A protein surface crowded with aspartate and glutamate poses a chemical problem: its carboxylates are well solvated, and a binder must compensate for the water it displaces. The site considered here, on a septum formation family protein from Humibacillus xanthopallidus, mixes such acidic groups with aromatic side chains. The binder is a nanobody. All structures and binding outcomes described are computed predictions, and none comes from an experiment.

Target sequence: MLYITVVDCSATHDAEVTLRALLTGTRKWPGDDAVDAAAEARCNAAFASYVGVPFEQSRLETDFYTTDRTGWSAGDRRLICLVYDPDNTSLTRSLRGSHL

Starting nanobody: QVQLVESGGGLVQPGGSLRLSCAASGFTSAYLIRNWYRQVPGQGLEWVTSISHSGTAKYADSVKGRFTVSRDNPKSTVSLQMNSLKPEDTGVYYCMAGRRFTDRPPHWGQGTQVTVSS

Residues are numbered sequentially along each chain, without an antibody numbering scheme. Every substitution is made in the binder, and each trial is compared with the parent sequence, the best design up to that point.

The first trial makes Arg100Val in CDR3, and affinity is estimated to be close to that of the parent sequence. Valine gives up a salt bridge to target Asp14 but keeps the backbone hydrogen bond to Asp63 and the packing against Tyr84. Binder Ser29 and Arg34 also lose polar contacts. The salt bridge appears dispensable, but the parent is retained.

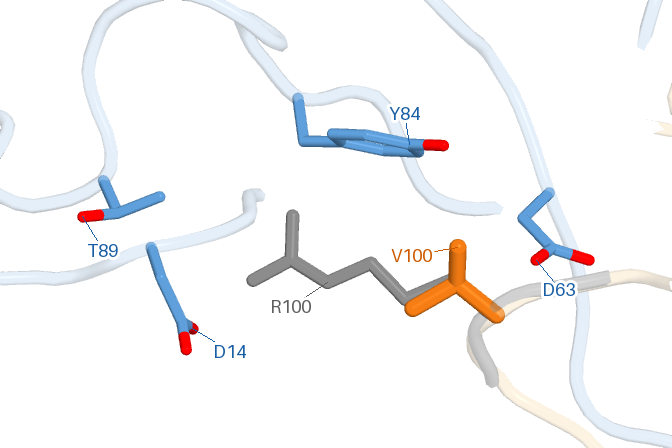
Arg100Val near target Asp14, Asp63 and Tyr84, with the old side chain gray, the new one orange and target residues blue. Here and below, any dashes link polar atoms that lie close in one sampled model; only those that persist from model to model count as bonds in the text.

When Thr28Ile, Tyr31Gln and Arg34Met in CDR1 are introduced together with Arg100Val, predicted binding improves. Binder Tyr31 rested against target Phe55, whereas Gln31 also reaches Glu40 and Thr62 and hydrogen-bonds to Asn44. Ile28 and Met34 make no lasting contact, so the salt bridge from position 34 to target Glu61 disappears. The pose shifts, and binder Ser52 now bonds to that glutamate. No single substitution can be credited, and all four are carried forward.

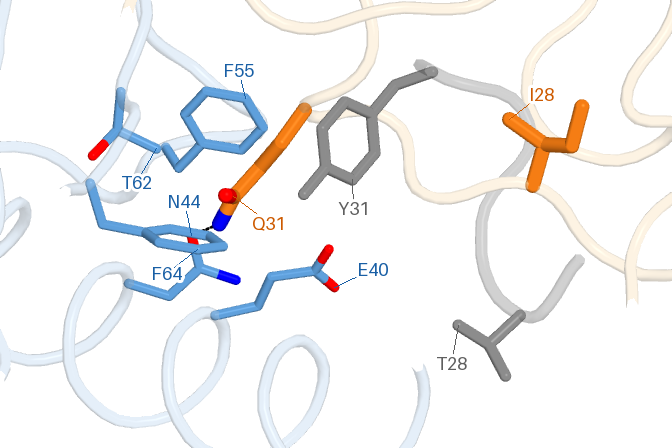
Tyr31Gln and Thr28Ile near target Glu40, Asn44, Phe55 and Thr62, with the parent superimposed on the variant's pose.

If the binder takes on Ala30Ile, Ile33Asn, Thr56Val and Phe101Arg, binding is expected to be severely impaired. No reliable complex emerges. In the parent, Phe101 of CDR3 lies against target Ala15, Asp63, Tyr65, Leu82 and Tyr84, while Thr56 touches Pro86 and the other two positions are peripheral. Placing a charge in the largely nonpolar surroundings of position 101 is a plausible cause, although this trial does not isolate it.

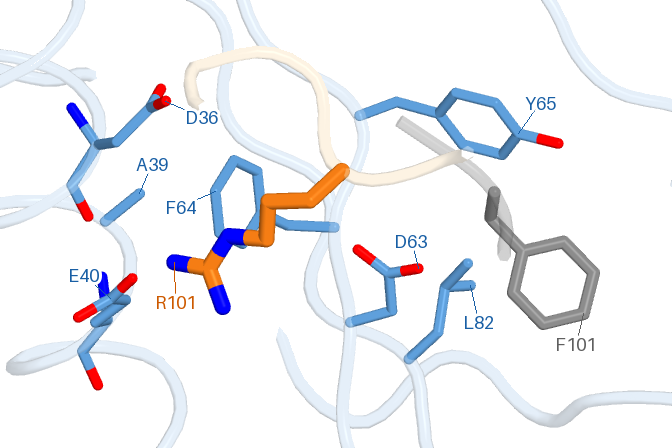
Phe101Arg, superimposed on the parent's pose, near target Asp63, Phe64, Tyr65 and Leu82.

Compared with the parent sequence, the binder carrying His53Tyr in CDR2 shows a predicted loss of affinity. Histidine hydrogen-bonds to target Glu61 and to the backbone of Phe55 and Ser58. Tyrosine only packs against Phe55 and Glu56, probably because its larger ring cannot reproduce the geometry of the imidazole nitrogens. New bonds from binder Ser54 and Thr102 apparently fail to compensate.

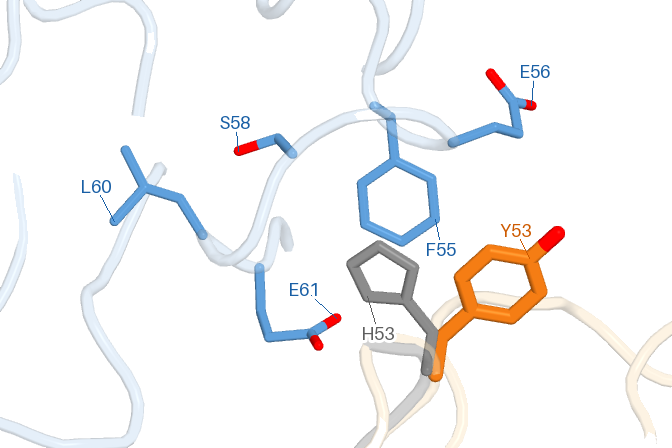
His53Tyr beside target Phe55, Glu56, Ser58 and Glu61.

The affinity of the Arg104Phe variant is estimated to be far below the parent's. This CDR3 arginine forms salt bridges with Asp32 and Asp36 on a target helix and hydrogen-bonds to the backbone of Thr67. The variant cannot be placed with confidence, but a phenyl ring could supply none of these polar interactions.

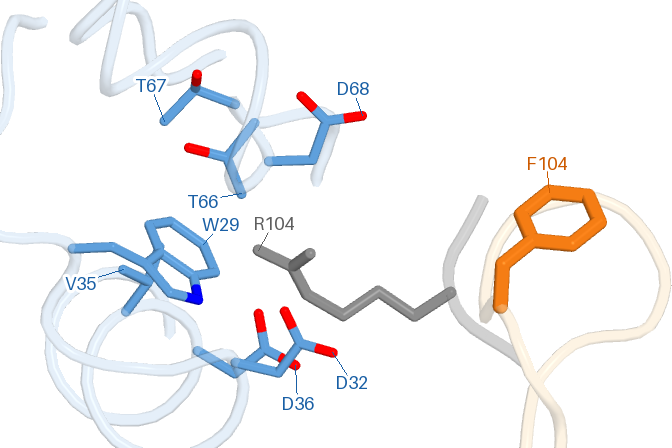
Arg104Phe, superimposed on the parent's pose, near target Asp32, Asp36 and Thr67.

When His53Ile is introduced, predicted binding declines sharply, and the binding geometry becomes uncertain. Isoleucine is branched and has no polar side-chain atoms, so the result suggests again that the target segment from Phe55 to Glu61 favors histidine's shape and hydrogen bonding.

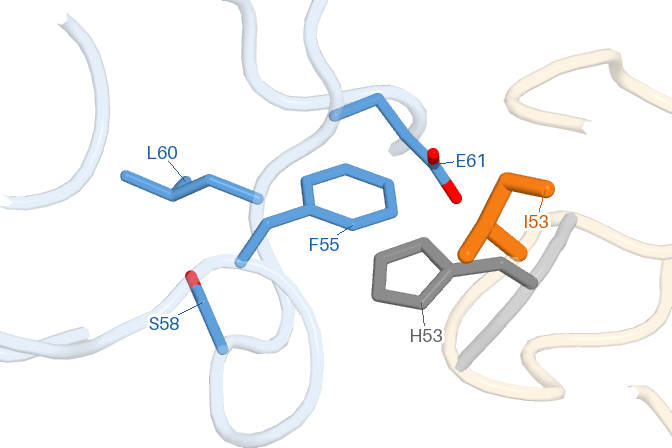
His53Ile with target Phe55, Ser58, Leu60 and Glu61.

With Arg104Ala, engagement of the target is expected to be greatly impaired. No dependable pose is found here either. Alanine removes the reach and polarity needed to meet target Asp32 and Asp36, so bulk alone is unlikely to explain the earlier result with phenylalanine. The parent is still the sequence from the second trial.

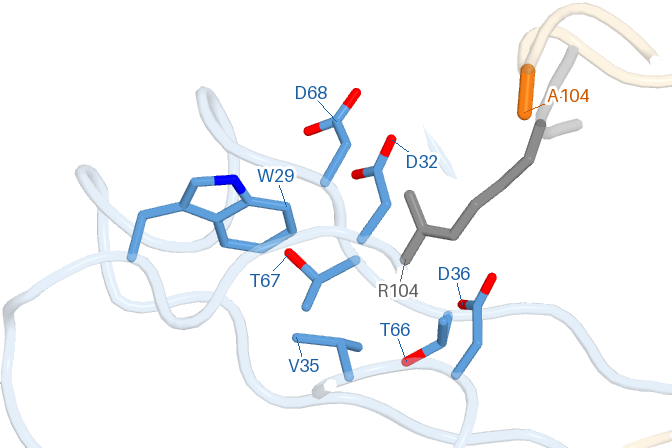
Arg104Ala, superimposed on the parent's pose, near target Asp32, Asp36 and Thr67.

Relative to that parent, the binder carrying Ser52Gly in CDR2 shows a computed gain in affinity. Serine hydrogen-bonds to target Glu61, which glycine scarcely reaches. However, binder Ile33 now packs against Glu61, and binder Thr102 bonds to target Asp63 and the backbone of Phe64. Removing a side chain may let the loops settle more favorably, even at the cost of a hydrogen bond. Gly52 joins the parent sequence.

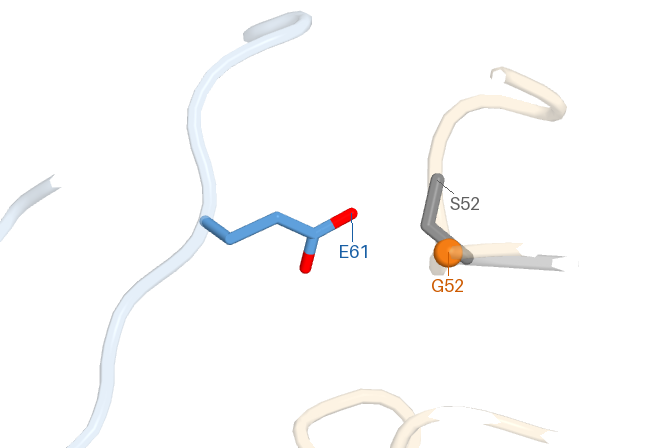
Ser52Gly next to target Glu61.

The Arg104His variant has an estimated affinity close to that of the new parent. Histidine loses both salt bridges and only grazes target Asp36, Phe64 and Thr66, while binder Gln31 and Thr102 lose hydrogen bonds. The contacts do not explain why histidine is tolerated when phenylalanine and alanine were not. At least with Gly52 present, the salt bridges seem not to be essential. Arginine stays.

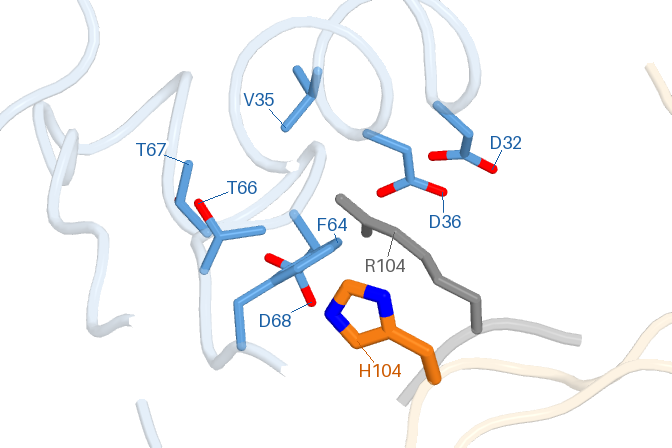
Arg104His near target Asp32, Asp36, Phe64 and Thr66.

When Thr102Asn is introduced into CDR3, modelled binding improves. Both residues pack against target Phe64 and bond to its backbone, but asparagine engages Asp63 through its own main chain, where threonine used its side chain. Binder Gln31 loses its bond to target Asn44. A better backbone fit along this target strand is a possible explanation, and Asn102 is kept.

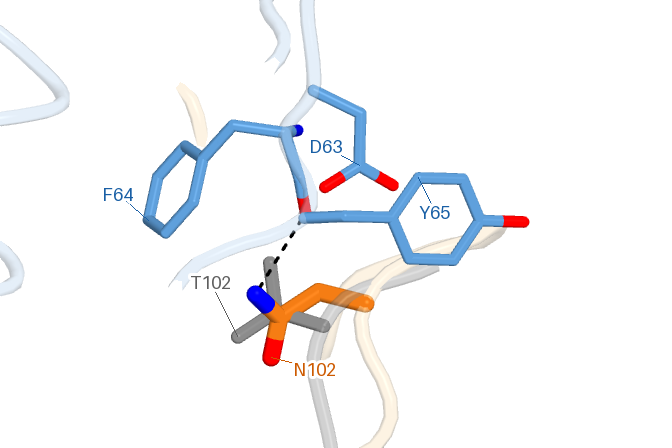
Thr102Asn alongside target Asp63, Phe64 and Tyr65.

If the binder takes on Arg99Tyr in CDR3, binding is expected to be preserved. A hydrogen bond replaces the salt bridge to target Glu40, and packing against Glu40, Asp63 and Phe64 persists. A large side chain with a polar tip seems sufficient even without a charge. The parent keeps Arg99.

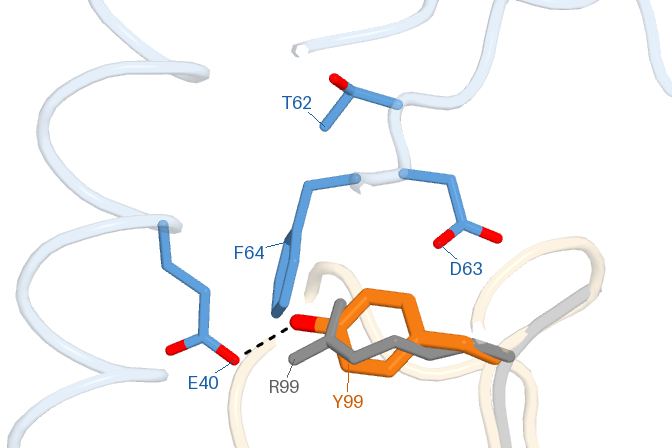
Arg99Tyr with target Glu40, Asp63 and Phe64.

Compared with the parent, the binder carrying Ala30His in CDR1 shows essentially no change in predicted affinity. Alanine only brushes target Phe55, whereas histidine packs against Glu56 and hydrogen-bonds to it. Binder His53 meanwhile loses contact with Glu56 and rearranges its bonds, so gains and losses may cancel. The substitution is not adopted.

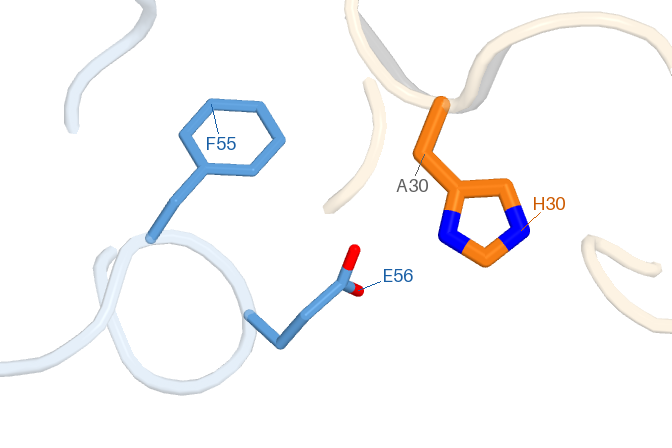
Ala30His beside target Phe55 and Glu56.

The His53Leu variant's affinity is estimated to be much lower than the parent's. Leucine still packs against target Phe55 and Glu61 and keeps the main-chain bond to Glu61, but it cannot make histidine's bonds to the backbone of Ser58 and Leu60. Together with the tyrosine and isoleucine results, this implies that packing alone is inadequate here.

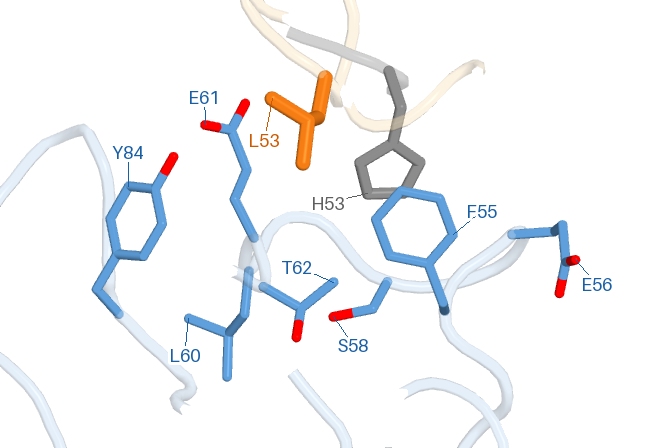
His53Leu among target Phe55, Ser58, Leu60 and Glu61.

When Phe101Val is introduced, predicted binding declines. Valine retains contact with target Asp63, Tyr65 and Leu82 but no longer reaches Asp14, Ala15 or Tyr84. Since both residues are hydrophobic, the advantage of phenylalanine probably lies in the breadth of its ring.

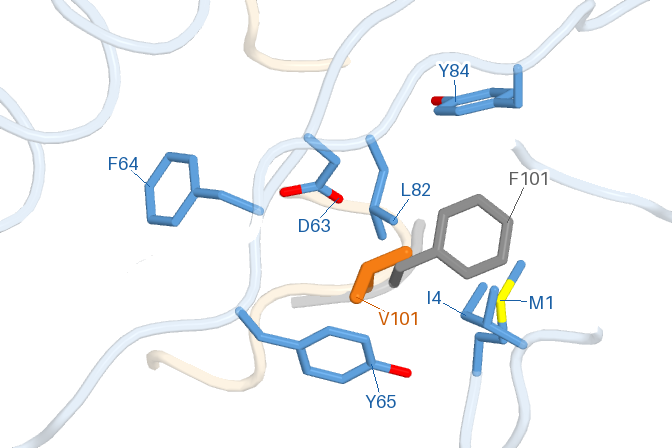
Phe101Val near target Asp63, Tyr65, Leu82 and Tyr84.

With Phe101Tyr, engagement of the target is expected to hold steady. The ring keeps all of phenylalanine's packing, and the hydroxyl adds hydrogen bonds to target Asp14. These may only repay the cost of desolvating the polar groups. Phe101 remains in the parent.

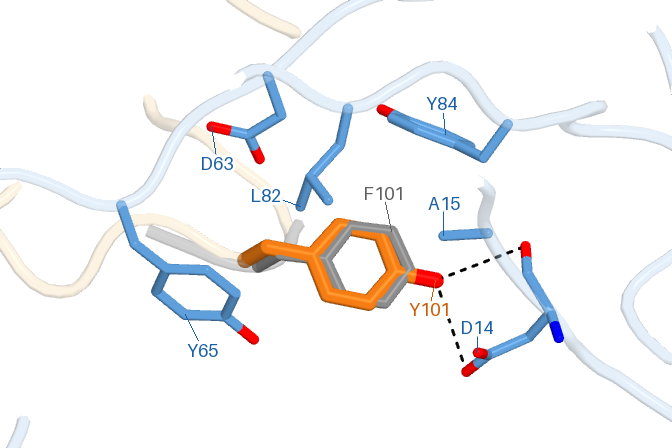
Phe101Tyr with target Asp14, Ala15, Tyr65, Leu82 and Tyr84.

Relative to the parent, the binder carrying Pro105Asn in CDR3 shows a predicted gain in affinity. Proline makes no sustained contact, whereas asparagine packs against target Asp32 and hydrogen-bonds to Asp33 and Asp36. Binder Arg104 moves its packing from Asp32 and Asp36 to Asp68, and binder Thr56 meets target Pro86. An amide donor plausibly suits this acidic helix, and removing proline may also free the loop. Asn105 is kept.

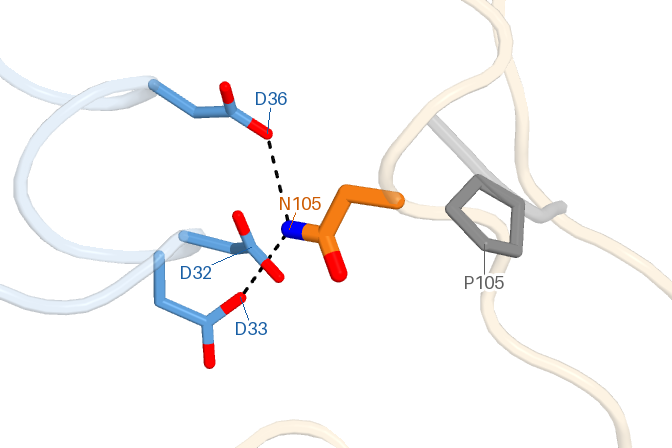
Pro105Asn facing target Asp32, Asp33 and Asp36.

The best design overall combines Thr28Ile, Tyr31Gln, Arg34Met, Ser52Gly, Arg100Val, Thr102Asn and Pro105Asn. It is predicted to bind far better than the starting nanobody, and its interface is modelled with confidence.

Final sequence: QVQLVESGGGLVQPGGSLRLSCAASGFISAQLIMNWYRQVPGQGLEWVTSIGHSGTAKYADSVKGRFTVSRDNPKSTVSLQMNSLKPEDTGVYYCMAGRVFNDRNPHWGQGTQVTVSS

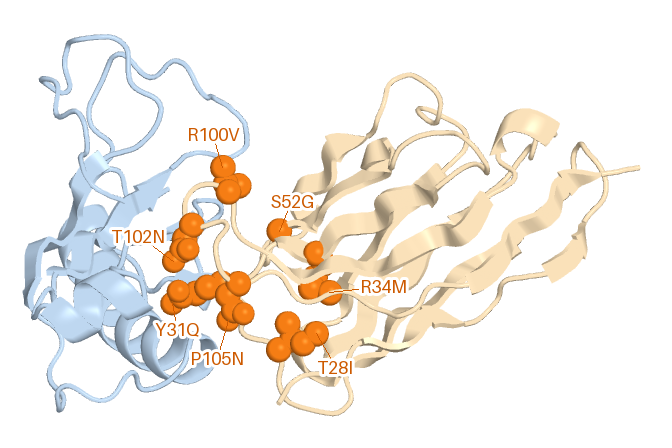
The final complex, with the target pale blue, the binder pale orange and side chains that differ from the start shown as orange spheres.

For this target, the predictions favor a binder built around two anchors. Histidine at position 53 bonds to the target backbone at Ser58 and Leu60, and phenylalanine or tyrosine at 101 covers the patch formed by target Ala15, Tyr65, Leu82 and Tyr84. The binder's main chain from 100 to 102 holds target Asp63. Around these contacts, the predictions prefer glycine at 52, asparagine at 102 and asparagine at 105, facing the acidic helix. Binder Gln31 contacts target Glu40, Phe55 and Thr62, although its separate contribution is untested. Position 99 accepts arginine or tyrosine, and 104 accepts arginine or histidine.

The predictions disfavor aliphatic residues or tyrosine at 53, a small side chain such as valine at 101 (and possibly arginine), and phenylalanine or alanine at 104. Although the site is acidic, they reward well-placed neutral hydrogen bonds and aromatic packing more consistently than salt bridges.